Engineer: The binder covers a surface of hypoxanthine phosphoribosyltransferase made of an early helix, the strand before it and loops near the chain's far end.

The target is MKERVEVMISADAISKRLEEMAEQIYEDFGGEQVELVCVLKGAVMTLTELSKRLKMPVTMSFMDVSSYGNGTESSGKIKILRDLDEDISGKNVLLIEDIIDSGRTLSHLRDLLLKREPKSFKICTLLDKPDRRVADVPVDYVGFTIPDAFVVGYGLDYAQRYRNLNYVGILHFDEA

The starting minibinder is QTAEERFRRELRLYLYDYRYKFRRLKKAKSEKRRRRALRTMRWAARWLADAYIRFLEEEKRERQ

Modelled complex:
């Protein structure tokens, strides 16, 4: 089986979209300082490239979460594998994710972070895959809406590969 | 892959995005959600214009 990546969203398109998103974020937060919360590992590329375009002061925090397996052990809560280093209470928070598809993990994470009483809370994703949606989550900034395709690049991986592509591609499996 | 094939793929993605955003606009229950949908549709239109310009440049090179 041979892996092949077809470009879906070019590096240039992503760069220009991040500029558009950064301008809107700046306006919406009134130029105030924003705490960028990055969900590891997939959102790292989006976080770093977006942050370079933000004109207000920014700080960065990172977290790693998983969902419980089939939910037999809990009521569907997120397990925090690595929590934020600092308190977000009273801060303007922008949560950064690479993609929203089902919305289940993001919905739970949103609820958990809101309980920490930030001053304001908004969500940014590079990609939106709405055909997979099962939980309605208000995402404030979406880079690109895409069909149901297996995507890699710009932080998105297959078996930890392809994260470093500067574009978003469709991964195909061809016969060798 | 020809310049035309690349542009057609971008156009398909634009159309998918635009249709989704238009449905969001029709369902929007707040002015905030309406403004967000319109904003993102405007971003998509800019992207398509850039893609078309790139297509013209690439097609010109292919004729060289």
């Amino acid at each position: 089986m041979k892996e092949r990546v077809e470009v879906m969203i070019s590096a240039d398109a992503i760069s220009k979209r991040l500029e558009e998103m950064a301008e809107q974020i700046y306006e919406d937060f009134g130029g105030e300082q924003v705490e960028l919360v990055c969900v590891l590992k997939g959102a790292v590329m989006t976080l770093t490239e977006l942050s370079k375009r933000l004109k207000m002061p920014v700080t960065m925090s990172f977290m790693d979460v998983s969902s419980y397996g089939n939910g037999t052990e809990s009521s569907g809560k997120i397990k925090i594998l690595r929590d934020l280093d600092e308190d977000i209470s009273g801060k303007n928070v922008l949560l950064i994710e690479d993609i929203i598809d089902s919305g289940r993990t993001l919905s739970h994470l949103r609820d958990l972070l809101l309980k920490r009483e930030p001053k304001s809370f908004k969500i940014c994703t590079l990609l939106d895959k709405p055909d997979r949606r099962v939980a309605d989550v208000p995402v404030d900034y979406v880079g690109f809406t895409i069909p149901d395709a297996f995507v890699v690049g710009y932080g998105l991986d297959y078996a930890q590969r392809y994260r470093n592509l500067n574009y978003v591609g469709i991964l195909h499996f061809d016969e060798a | 892959q020809t310049a035309e094939e690349r542009f057609r793929r971008e156009l398909r993605l634009y159309l998918y995005d635009y249709r989704y955003k238009f449905r969001r606009l029709k369902k929007a229950k707040s002015e905030k959600r309406r403004r967000r949908a319109l904003r993102t549709m405007r971003w998509a239109a800019r992207w398509l214009a850039d893609a078309y310009i790139r297509f013209l440049e690439e097609e010109k090179r292919e004729r060289q």

How should I read the outcomes?

Analyst: Structures and changes in binding are all predictions, never measurements. Each step is compared with the working design, the best so far. Mutations are in the binder, and the residues they contact belong to the target.

Engineer: What about R36F? In the binder's second helix, R36 lies against D140 and forms a salt bridge with it.

Analyst: It is expected to be a much weaker binder. No reliable complex emerges, though losing the charge pair is a plausible cause.

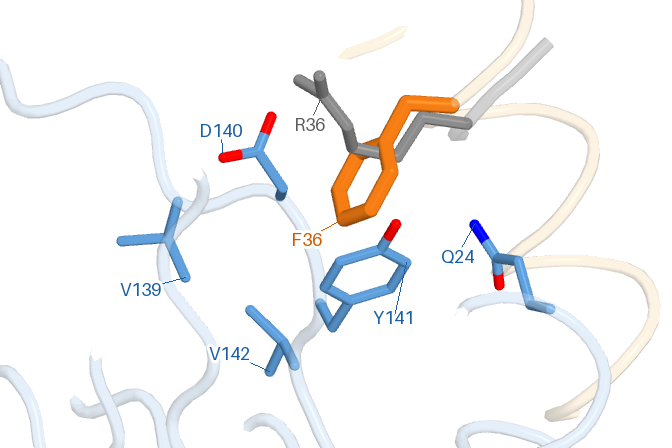
R36F near target Q24 and V139 to V142, with the old side chain gray, the new one orange and target residues blue. Here and below, any dashes link polar atoms that lie close in one sampled model; the text goes by what most predictions agree on, which may be fewer bonds.

Engineer: And T40Q, a turn along, where threonine has no consistent partner?

Analyst: This is expected to be a stronger binder and becomes the working design. Q40 only grazes V142, and the binder's D17 loses a hydrogen bond to T145, so the contacts hardly explain the gain.

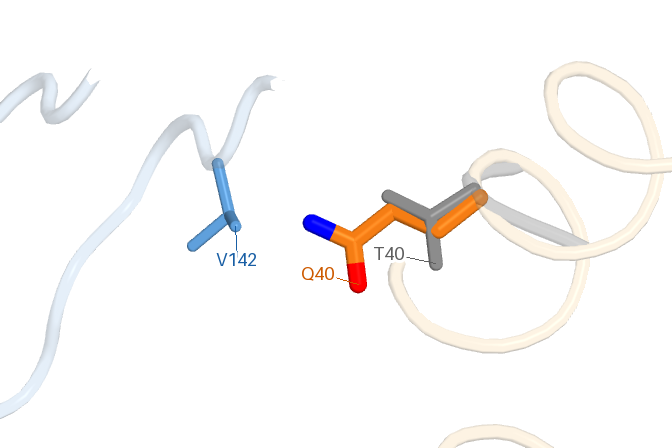
T40Q beside target V142.

Engineer: Y16F+W43F? In the first helix, Y16 hydrogen-bonds to D131 and rests on T145, I146 and P147. W43 covers R17, E20 and M21, with a backbone hydrogen bond to R17.

Analyst: Expect a much weaker binder, with no dependable placement. A hydroxyl and some ring surface go together, so neither mutation can be singled out.

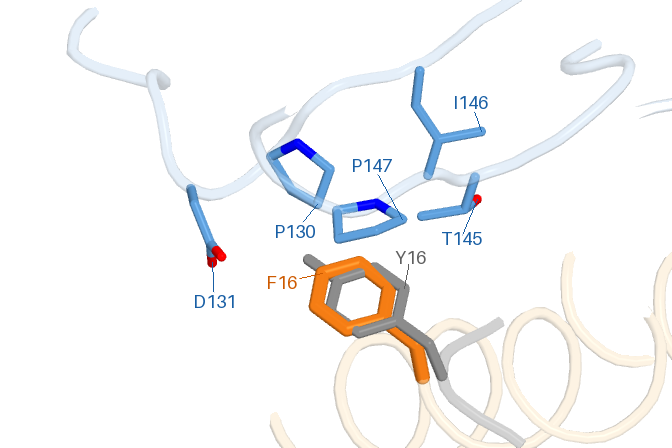
Y16F among target P130, D131 and T145 to P147.

Engineer: R36L+R39K? R36 now touches D140 and hydrogen-bonds to the V139 backbone, while R39 leans on Q24.

Analyst: The pair is expected to make a far weaker binder. L36 keeps D140 but loses the hydrogen bond. K39 keeps Q24 and adds a salt bridge to D28, which apparently cannot offset losses here and elsewhere.

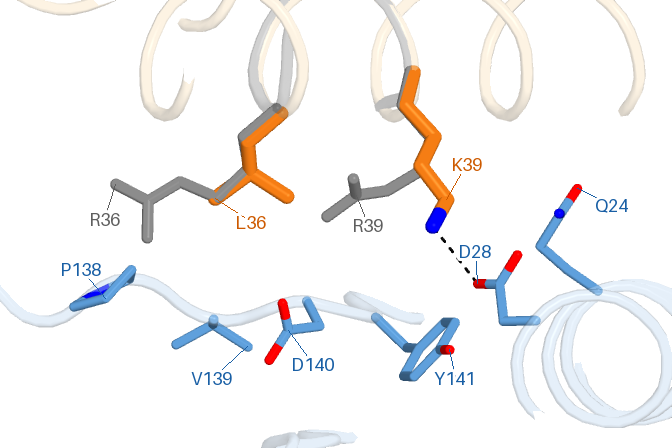
R36L+R39K near target Q24, D28 and P138 to Y141, with the old binder overlaid on the new pose.

Engineer: What does R36F do with Q40 present, replacing those same V139 and D140 contacts?

Analyst: A weaker binder is expected. F36 lies against D140 and V142, and Q40 gains a hydrogen bond to the V142 backbone. Like leucine, phenylalanine cannot donate a side-chain hydrogen bond, which may matter beside this acidic loop.

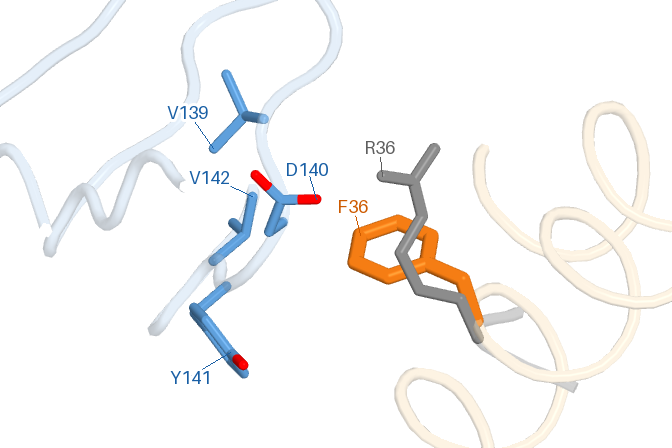
R36F beside target V139 to V142.

Engineer: R9M+Y20W, in the first helix? R9 touches E6, and Y20 sits on P130 and T145.

Analyst: That is expected to give a weaker binder. M9 reaches E6 and M8, and W20 keeps the tyrosine's partners. But the binder shifts, and its W43 loses M21 and the bond to R17, perhaps the real cost.

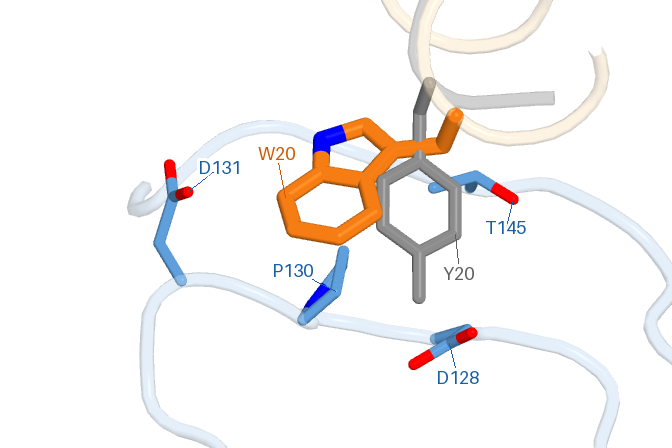
Y20W among target D128, P130, D131 and T145.

Engineer: And R9Q+Y20F, starting from those same contacts?

Analyst: The expectation is a much weaker binder. Q9 hydrogen-bonds to E6 and the V7 backbone, and F20 retains P130 and T145, so the contacts offer little explanation. Both pairs remove a positive charge near E6, but both also change the tyrosine.

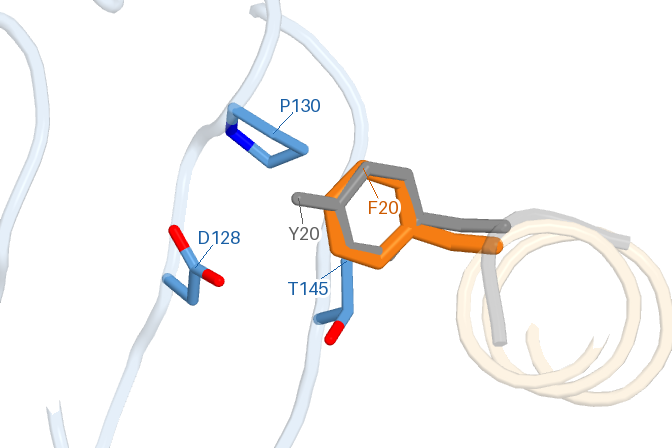
Y20F near target D128, P130 and T145.

Engineer: Y16F+D17E? Y16 bonds to D131 and covers T145 to P147, while D17 simply touches T145.

Analyst: Together they are expected to make a stronger binder, and both join the working design. F16 gives up D131 but adds P130. E17 hydrogen-bonds to the side chain and backbone of T145. Nonpolar packing and glutamate's longer reach could each help, but the credit cannot be divided.

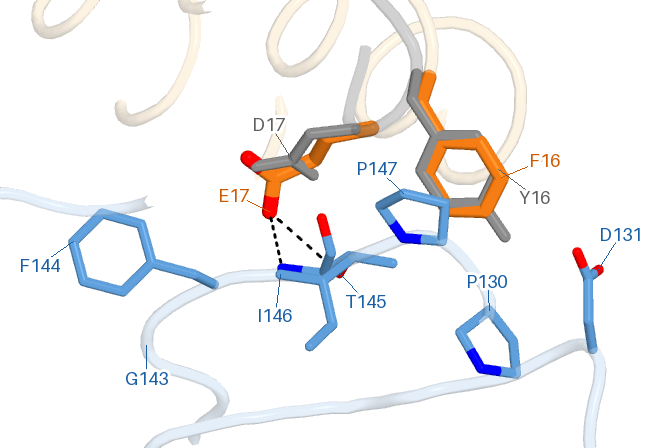
Y16F+D17E with target P130, D131 and G143 to P147.

Engineer: W43Y? The tryptophan spans R17, E20, M21 and Q24 on the target helix.

Analyst: It is expected to be a far weaker binder. Y43 keeps R17 and E20 and bonds to the E20 backbone, but loses M21 and Q24. The smaller ring probably covers too little.

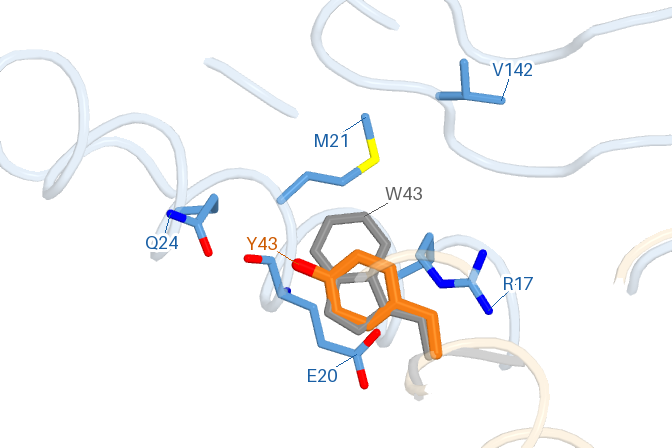
W43Y with target R17, E20, M21, Q24 and V142.

Engineer: R46K, where the second helix's arginine lies along E20 and pairs with its charge?

Analyst: A much weaker binder is expected. K46 keeps the salt bridge but loses the packing, while the binder's D50 loses its bridge to K16 and W43 its bond to R17. Arginine's broad, flat tip seems to offer more than charge.

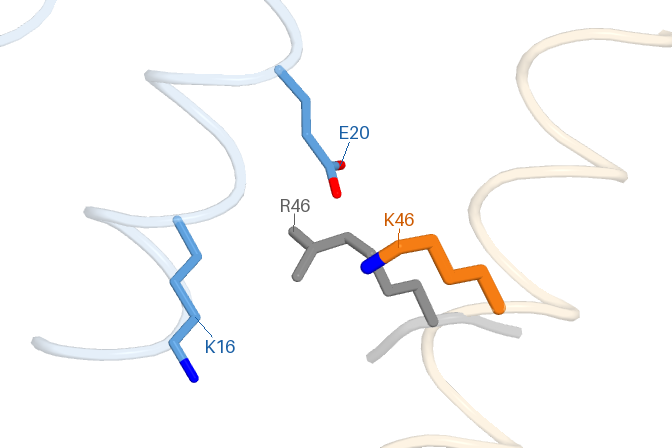
R46K near target K16 and E20.

Engineer: A44I? This alanine, next to W43, just brushes R17.

Analyst: Expect a far weaker binder, with no trustworthy docked arrangement. A branched side chain may be too bulky there.

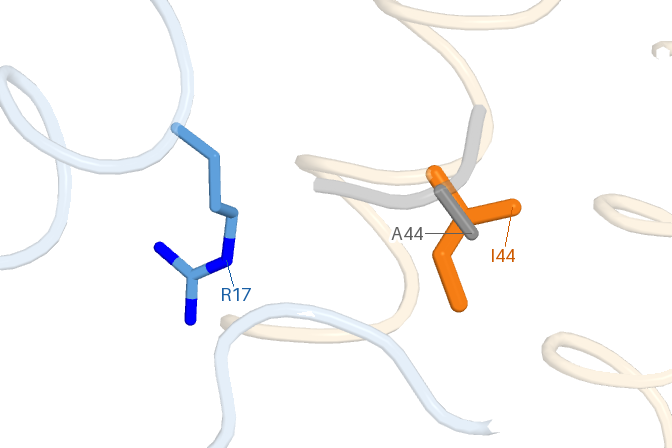
A44I beside target R17.

Engineer: K21H? By now this first-helix lysine only skims D128 and T145.

Analyst: It is expected to be a stronger binder, so the working design takes it. H21 hydrogen-bonds to T145, and its shorter, stiffer side chain may hold that contact more steadily.

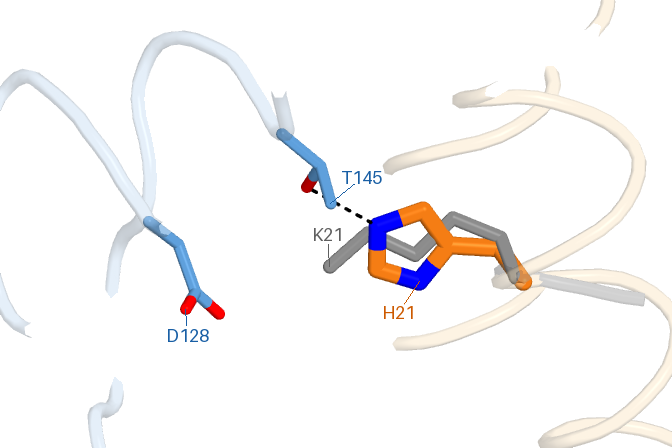
K21H near target D128 and T145.

Engineer: With H21 in place, what about W43Y? The tryptophan covers R17, E20 and M21.

Analyst: Again a much weaker binder is expected. Y43 touches R17 and bonds to Q24, but loses E20, M21 and the backbone bond, and the binder's W47 leaves A13. A new hydrogen bond seems a poor substitute for the larger ring.

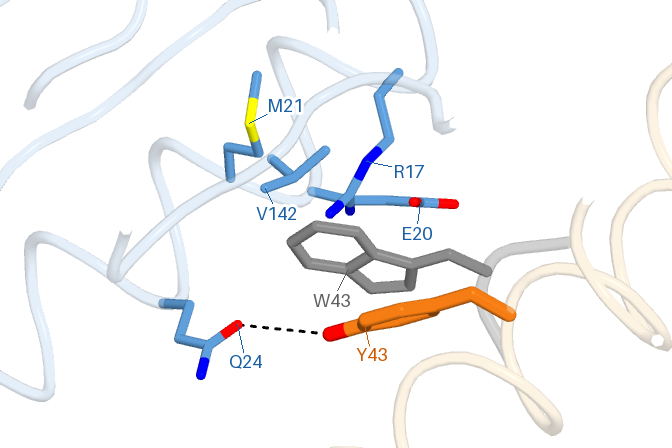
W43Y among target R17, E20, M21, Q24 and V142.

Engineer: A28S, in the loop between the binder's helices, where alanine has no regular target contact?

Analyst: This is expected to be a much weaker binder. Serine finds no partner either, so the contacts don't explain it.

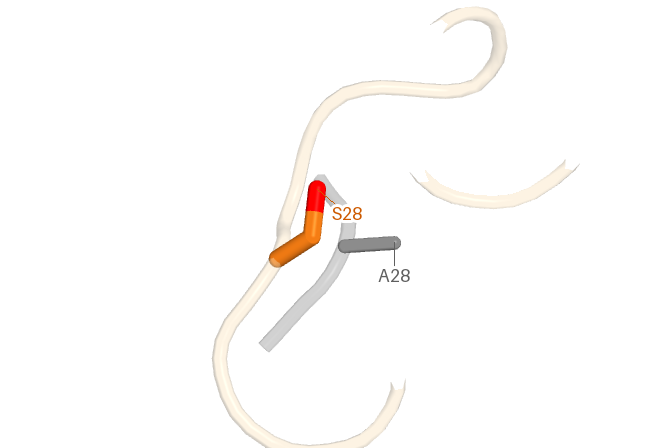
A28S, with no target residue near enough to draw.

Engineer: E17S? The glutamate rests on T145 and hydrogen-bonds to its backbone.

Analyst: A weaker binder is the expected result. Serine scarcely reaches T145, the binder shifts, and its R9 loses a salt bridge to E6. The side chain is probably too short to anchor the helix.

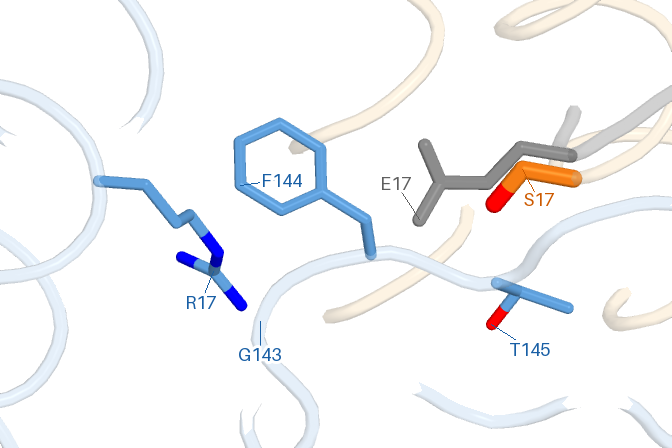
E17S near target R17 and G143 to T145.

Engineer: And E17R, replacing that same link to T145?

Analyst: It is expected to be a far weaker binder, with no credible pose. Arginine has length but cannot accept a hydrogen bond as glutamate does, and it may be repelled by the target's own R17.

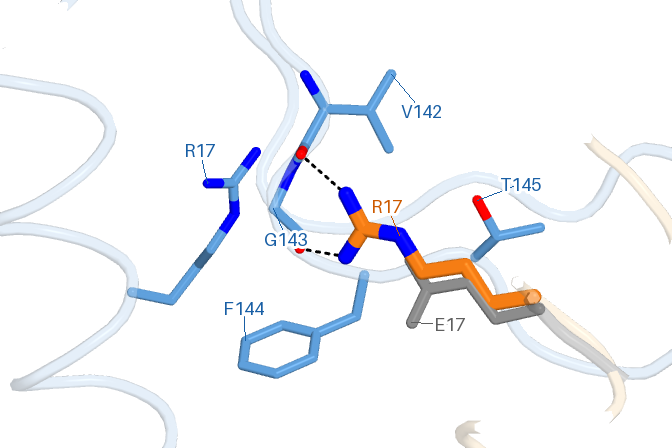
E17R near target R17 and V142 to T145.

Engineer: Which design comes out best?

Analyst: The one carrying Y16F+D17E+K21H+T40Q, which is expected to be a much stronger binder than the start.

Its sequence is QTAEERFRRELRLYLFEYRYHFRRLKKAKSEKRRRRALRQMRWAARWLADAYIRFLEEEKRERQ

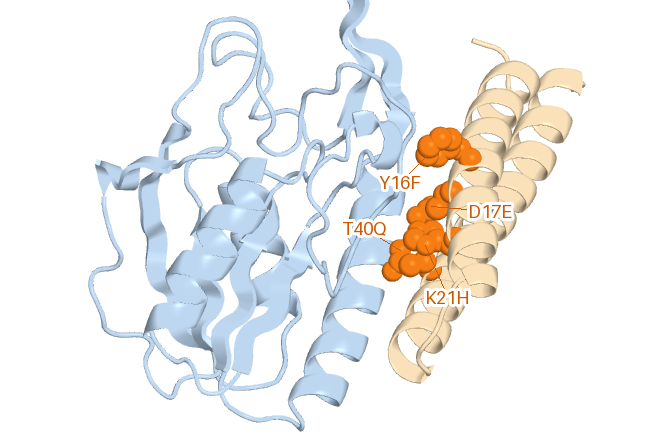
The whole final complex, with the target pale blue, the binder pale orange and the changed side chains as orange spheres.

Engineer: So what does this target want?

Analyst: The predictions favor two anchors. On the target loop around T145, the binder's E17 and H21 supply hydrogen bonds, while its aromatic F16 and Y20 cover P130 and T145, with F16 extending to P147. Nearby, the binder's Q40 bonds to the V142 backbone.

On the target helix, they favor the large ring of the binder's W43 across R17, E20 and M21, and its R46 against E20. The binder's R9, W47 and D50 also meet E6, F144 and K16 respectively, though none was changed alone.

They disfavor smaller rings at binder position 43, bulk at 44, lysine at 46, serine or arginine at 17, and serine at 28. Nonpolar replacements at 36 also fare poorly, although R36 makes no steady contact in the final model. Keeping a charge or adding a hydrogen bond is not enough to predict stronger binding when packing is lost.